User: The target is a DUF5678 domain-containing protein from the TACK group.

Target sequence: MSEILVLFDEYDKNWSWFMEHYEELAERFDGEFVAIYQQRVVDHEKDIGSLMKRIRKKYPLGQVLVEFVSKEKLAFII

Starting binder: MALYVWNDEKGILITQRADSDGIVFATVLPNSDKYESIARKLRSANYVVVSESGNVIRVYRRVSDEKLTEEEAEEAFQDLVDIVLSR

Predicted starting complex, target first:
Amino acid sequence: MSEILVLFDEYDKNWSWFMEHYEELAERFDGEFVAIYQQRVVDHEKDIGSLMKRIRKKYPLGQVLVEFVSKEKLAFII
Amino acid sequence: MALYVWNDEKGILITQRADSDGIVFATVLPNSDKYESIARKLRSANYVVVSESGNVIRVYRRVSDEKLTEEEAEEAFQDLVDIVLSR
Repeated sequence: MSEILVLFDEYDKNWSWFMEHYEELAERFDGEFVAIYQQRVVDHEKDIGSLMKRIRKKYPLGQVLVEFVSKEKLAFII
Repeated sequence: MALYVWNDEKGILITQRADSDGIVFATVLPNSDKYESIARKLRSANYVVVSESGNVIRVYRRVSDEKLTEEEAEEAFQDLVDIVLSR
């Protein structure tokens, strides 16, 4: 199942929060996908399929940022 | 404006952001060891690959010299999705 969703101002807030806290998140959740809702990590998981299955049941998908964190040096997108 | 798609069959999440200068930034969250194939296809389509690992690919591409309209951003995203999900 595939959908394209337009994300709103909340996405930008979650993205800014994610970038600001990236090193902390990488320390705590190294090697995991994190789901961010209202500028808080609400779930995390090593398997993105399991994570997405839980997230889409609980949250409006257009308002959740899902990203991967790692202590390895990865380039950030501005 | 940010766009995303979740492909349940392949276990891939694709997101895109567009900045004020006509550049799109995208993140592909592959749940597979096929990330090298995906990154190769993106490079062939003129994306700059800035991160590549088994769990995340981050890329960007200049689409215009000016801020993208909503339609332009959606068109760029459709192209991205087609590349990522192609065989």

Reply: All structures, gains, losses and neutral effects here are computational estimates rather than measurements.

User: What does Glu9→His/Asn31→Thr do to the binder?

Reply: Predicted affinity falls sharply, and no reliable binding mode emerges. Both loop residues originally make little or no contact with the target, so the contacts don't explain the loss.

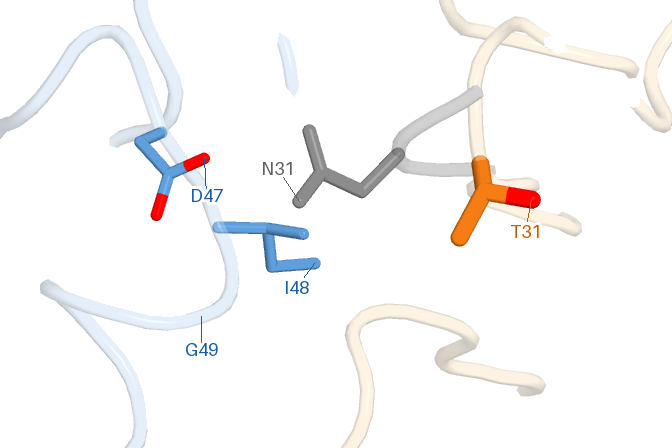
Asn31→Thr overlaid on the parent's pose near target Asp47, Ile48 and Gly49, with the old side chain gray, the new orange and the target blue. Each close-up shows one of several predicted models, with close polar atoms joined by dashes; the description keeps to bonds found in a majority of the models.

User: And Glu52→Ala?

Reply: The score is essentially unchanged. Neither side chain at this fourth-strand position contacts the target steadily, and the starting design remains the parent sequence.

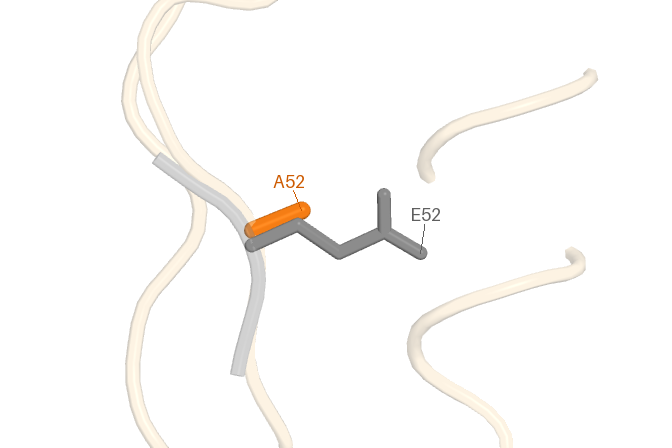
Glu52→Ala, with no target residue close enough to draw.

User: What about Leu3→Gln?

Reply: Predicted affinity holds level, and the swap is not kept. In the first strand, leucine packs against target Val6, whereas polar glutamine finds no lasting partner. Contacts gained and lost elsewhere may balance out.

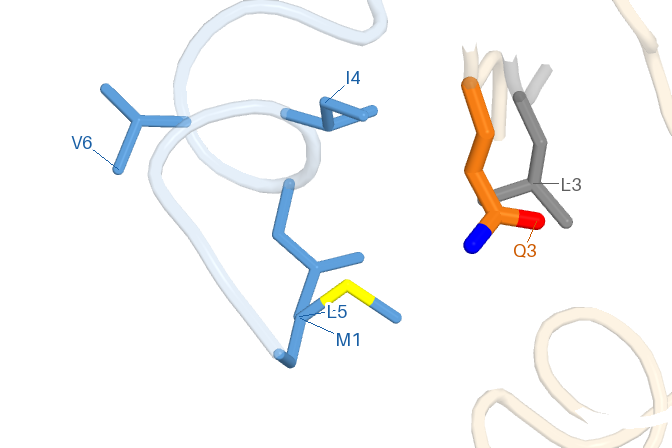
Leu3→Gln beside target Met1, Ile4, Leu5 and Val6.

User: How does Met1→Val/Arg58→Phe fare?

Reply: It is predicted to destabilize the complex greatly, leaving its geometry uncertain. Met1 only grazes target Val6, but fifth-strand Arg58 forms a salt bridge with target Glu67, hydrogen-bonds to Phe68's backbone and rests against Ile77. Phenylalanine cannot supply those polar bonds, a plausible but unisolated cause.

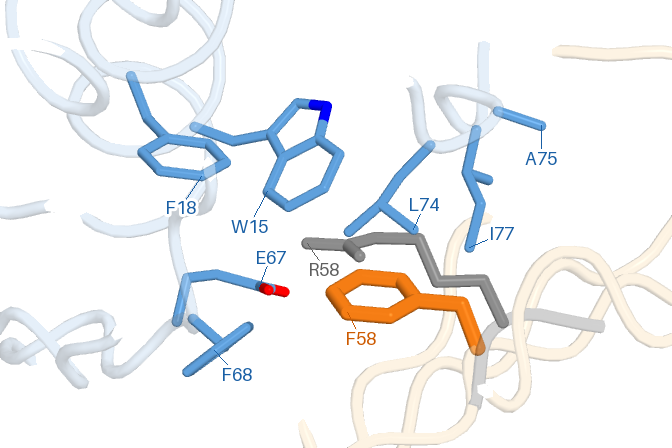
Arg58→Phe overlaid on the parent's pose near target Glu67, Phe68 and Ile77.

User: And Arg17→Lys/Arg58→Asn?

Reply: This is a large predicted loss, again without a dependable pose. Second-strand Arg17 lies against target Trp15, and lysine keeps its charge but lacks its flat guanidinium group. Asparagine at 58 is short and neutral, unable to form the salt bridge to target Glu67. Either swap could matter.

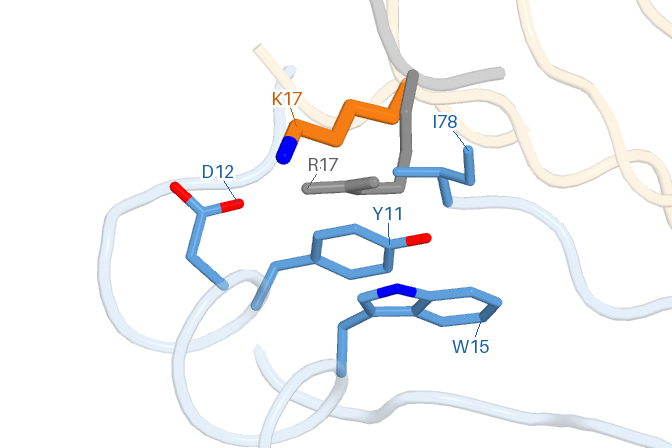
Arg17→Lys overlaid on the parent's pose near target Tyr11, Asp12 and Trp15.

User: What happens with Tyr4→Glu?

Reply: Predicted affinity rises sharply, and this becomes the parent sequence. Tyrosine, in the first strand, packs against target Leu5, Leu7 and Leu61. Glutamate retains only the Leu7 packing and the backbone hydrogen bond to Leu5, while binder Leu3 gains contact with target Ile4. These contacts alone don't account for such a gain.

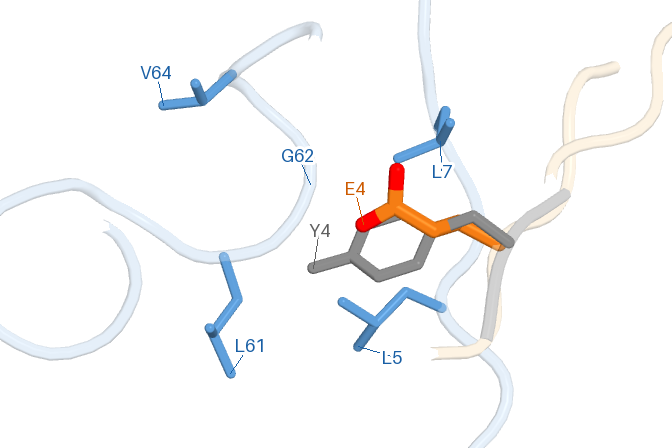
Tyr4→Glu beside target Leu5, Leu7 and Leu61.

User: What about Ala2→Pro/Asp8→Glu?

Reply: The pair is predicted to stabilize the complex, and both swaps enter the parent sequence. Proline preserves alanine's backbone hydrogen bond to target Leu7 and its packing against Leu7 and Tyr11, perhaps while stiffening this terminal loop. Glu8, in another loop, just reaches target Lys53, where aspartate has no steady partner. Their contributions cannot be separated.

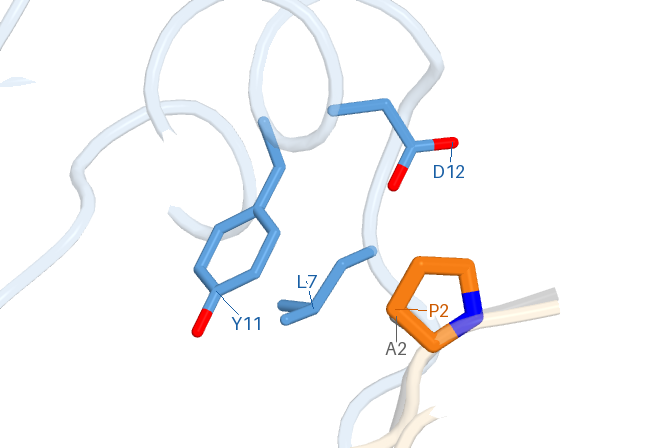
Ala2→Pro beside target Leu7, Tyr11 and Asp12.

User: And Pro2→Met/Leu3→Ala?

Reply: That design is inferior by the score. Methionine lies against target Tyr11, Asp12 and Trp15 but gives up the backbone bond to Leu7. Alanine only brushes the stretch where leucine packs against target Ile4 and Val6. Together they probably loosen the binder's N-terminal grip.

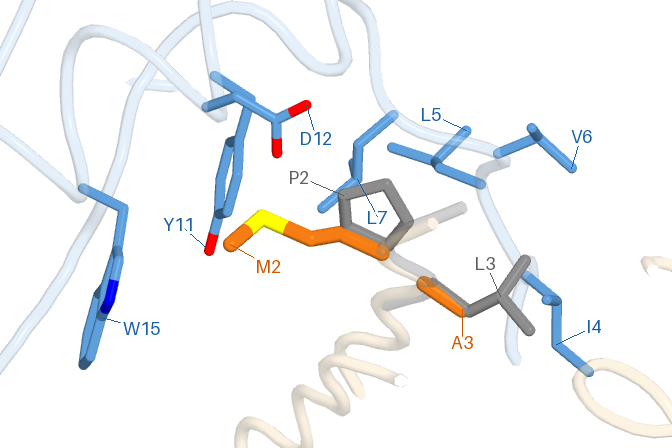
Pro2→Met/Leu3→Ala near target Ile4, Val6, Leu7, Tyr11 and Trp15.

User: How does Asn7→Trp do?

Reply: Predicted affinity falls steeply, and the binder's placement becomes unreliable. Asn7, in the first strand, hydrogen-bonds to target Ser2. A bulky indole probably cannot reproduce that bond in the same space.

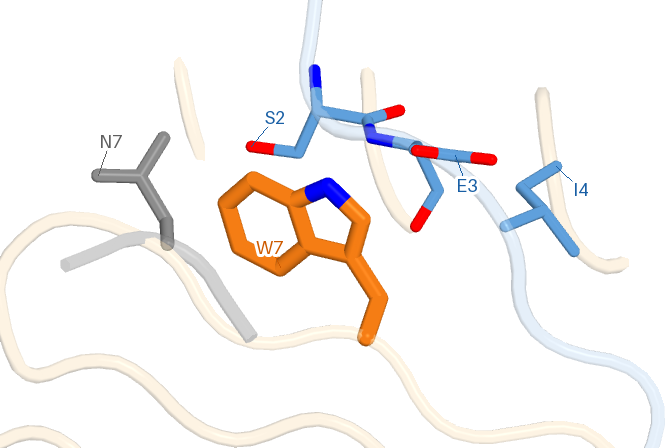
Asn7→Trp overlaid on the parent's pose near target Ser2, Glu3 and Ile4.

User: What about Phe77→Val?

Reply: The predicted loss is large, with no trustworthy pose. Phe77 extends from the binder's second helix to target Ile4. Valine may be too short to cover that hydrophobic residue, and its branched shape suits helices less well.

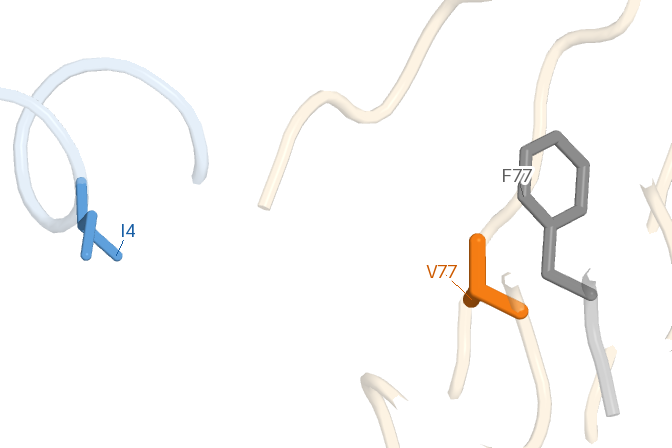
Phe77→Val beside target Ile4.

User: And Leu3→Ala/Phe25→Tyr?

Reply: Predicted affinity falls. Alanine again surrenders the packing against target Ile4 and Val6. In the third strand, Phe25 touches target Ile77, while tyrosine makes no stable contact. The recurrence of Ala3 makes it a suspect, though it never appears alone.

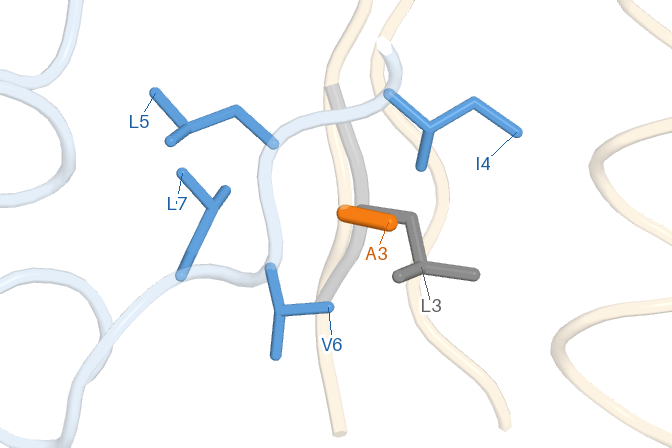
Leu3→Ala beside target Ile4, Leu5, Val6 and Leu7.

User: What does Glu4→Phe do?

Reply: It is predicted to destabilize the complex substantially. In the current parent sequence, Glu4 forms a salt bridge with target Arg56. Phenylalanine keeps the backbone bond to target Leu5 and adds packing against Leu5 and Leu61, but loses that bridge. Binder Trp6 also loses contact with target Arg56, and binder Asn7 its bond to target Ser2. Charge seems more useful here than hydrophobic surface.

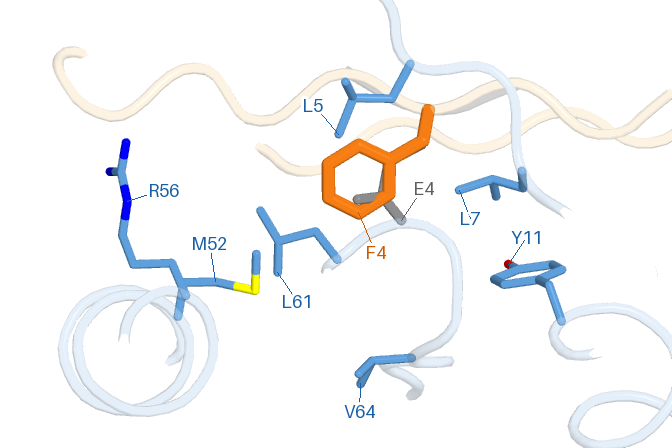
Glu4→Phe near target Leu5, Leu7, Arg56 and Leu61.

User: And Glu4→Tyr?

Reply: Restoring the original residue is far inferior by the score. Tyrosine touches only target Leu61, losing both the salt bridge and the backbone bond. Binder Glu8 pairs with target Arg56 instead, apparently without compensating. All the aromatic comparisons thus favor glutamate at position 4.

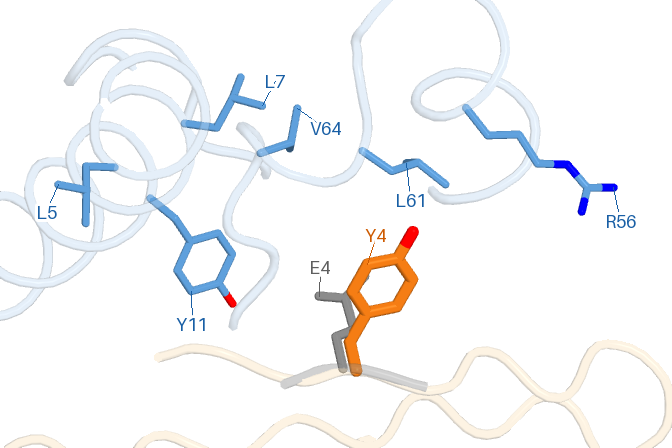
Glu4→Tyr near target Leu5, Leu7, Arg56 and Leu61.

User: How about Pro30→Phe/Glu74→Leu?

Reply: This is a predicted gain, and both swaps join the parent sequence. Loop residue Phe30 grazes target Phe33, as proline does, and also Ile48. In the second helix, Leu74 brushes target Ile4, whereas glutamate brushes Val6. Both suit these hydrophobic surroundings, but the contacts are light. The benefit may be indirect, since binder Asn31 now hydrogen-bonds to target Asp47, and binder Arg17 trades its salt bridge with target Asp12 for packing against Tyr11.

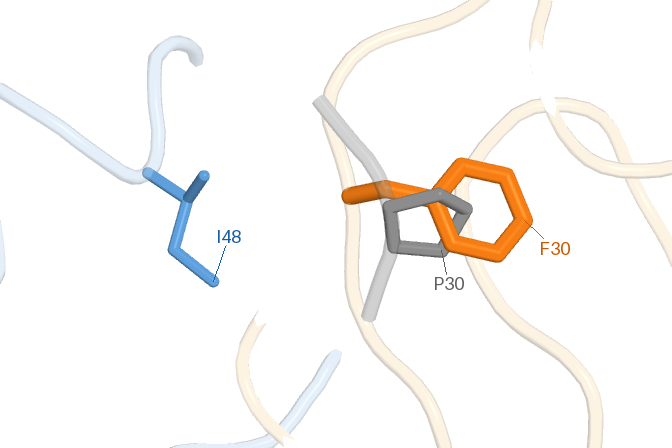
Pro30→Phe beside target Ile48.

User: What about Trp6→Thr/Arg58→Val?

Reply: Predicted affinity falls a long way. First-strand Trp6 covers target Ile48, Gly49, Met52 and Arg56, while little threonine reaches only Met52. Val58 touches target Phe76 but loses arginine's polar bonds. The binder shifts and its Pro2 releases target Leu7, possibly because two anchors weaken together.

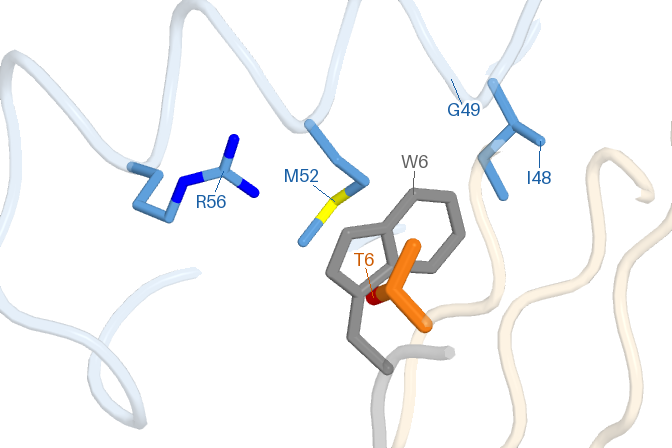
Trp6→Thr near target Ile48, Gly49, Met52 and Arg56.

User: And Glu4→Pro/Gly11→Pro?

Reply: The pair is predicted to destabilize the complex severely. Proline lacks both a charge and a backbone NH, and position 4 loses all its steady contacts, including the bonds to target Leu5 and Arg56. Second-strand Pro11 skims target Ile48 and Gly49, where glycine skims only Ile48. The binder moves, and either proline could be distorting its strand.

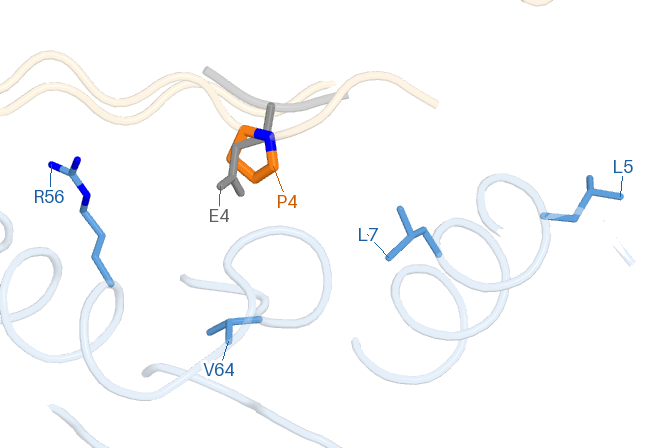
Glu4→Pro near target Leu5, Leu7 and Arg56.

User: What happens with Leu3→Glu/Leu29→Arg?

Reply: The result is a predicted loss. Glu3 abandons leucine's contacts with target Ile4 and Val6. Third-strand Leu29 nestles against target Phe33, Ile48, Val66 and Glu67. Arginine gains a salt bridge to Glu67 and a hydrogen bond to Val66's backbone, but leaves the hydrophobic cluster. Binder Glu4 also loses its bridge to target Arg56. The new bonds apparently fail to repay these losses.

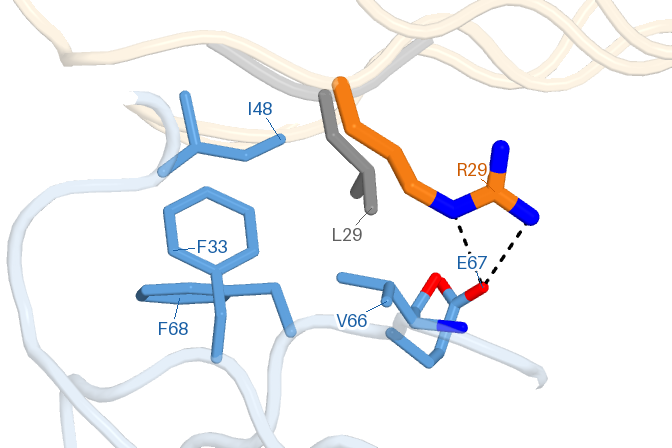
Leu29→Arg near target Phe33, Ile48, Val66 and Glu67.

User: Which design is best overall, and what does this target want?

Reply: The best carries Ala2→Pro/Tyr4→Glu/Asp8→Glu/Pro30→Phe/Glu74→Leu. It is far superior to the start by the score, with a confidently predicted interface.

Final binder: MPLEVWNEEKGILITQRADSDGIVFATVLFNSDKYESIARKLRSANYVVVSESGNVIRVYRRVSDEKLTEEEALEAFQDLVDIVLSR

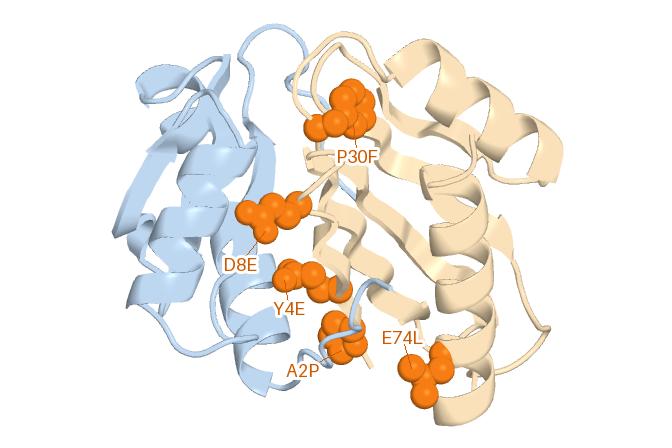
The final complex, with the target pale blue, the binder pale orange and the changed side chains as orange spheres.

The predictions favor a binder whose positions 2 and 4 make backbone hydrogen bonds to target Leu7 and Leu5. Single swaps support glutamate at 4, near target Arg56, a compact polar asparagine at 7 for target Ser2, and a large hydrophobic phenylalanine at 77 against target Ile4.

With less certainty, they favor binder Trp6, Leu13 and Leu29 over the hydrophobic surface formed by target Phe33, Ile48, Met52 and Val66, along with binder Arg17 against target Trp15 and binder Arg58 paired with target Glu67. Binder Pro2, Glu8, Phe30 and Leu74 are supported only in pairs.

They argue against aromatics at binder position 4, tryptophan at 7 and valine at 77. Combined swaps also caution against shrinking Trp6, replacing Arg58, putting proline within strands or trading hydrophobic packing for charge at 29.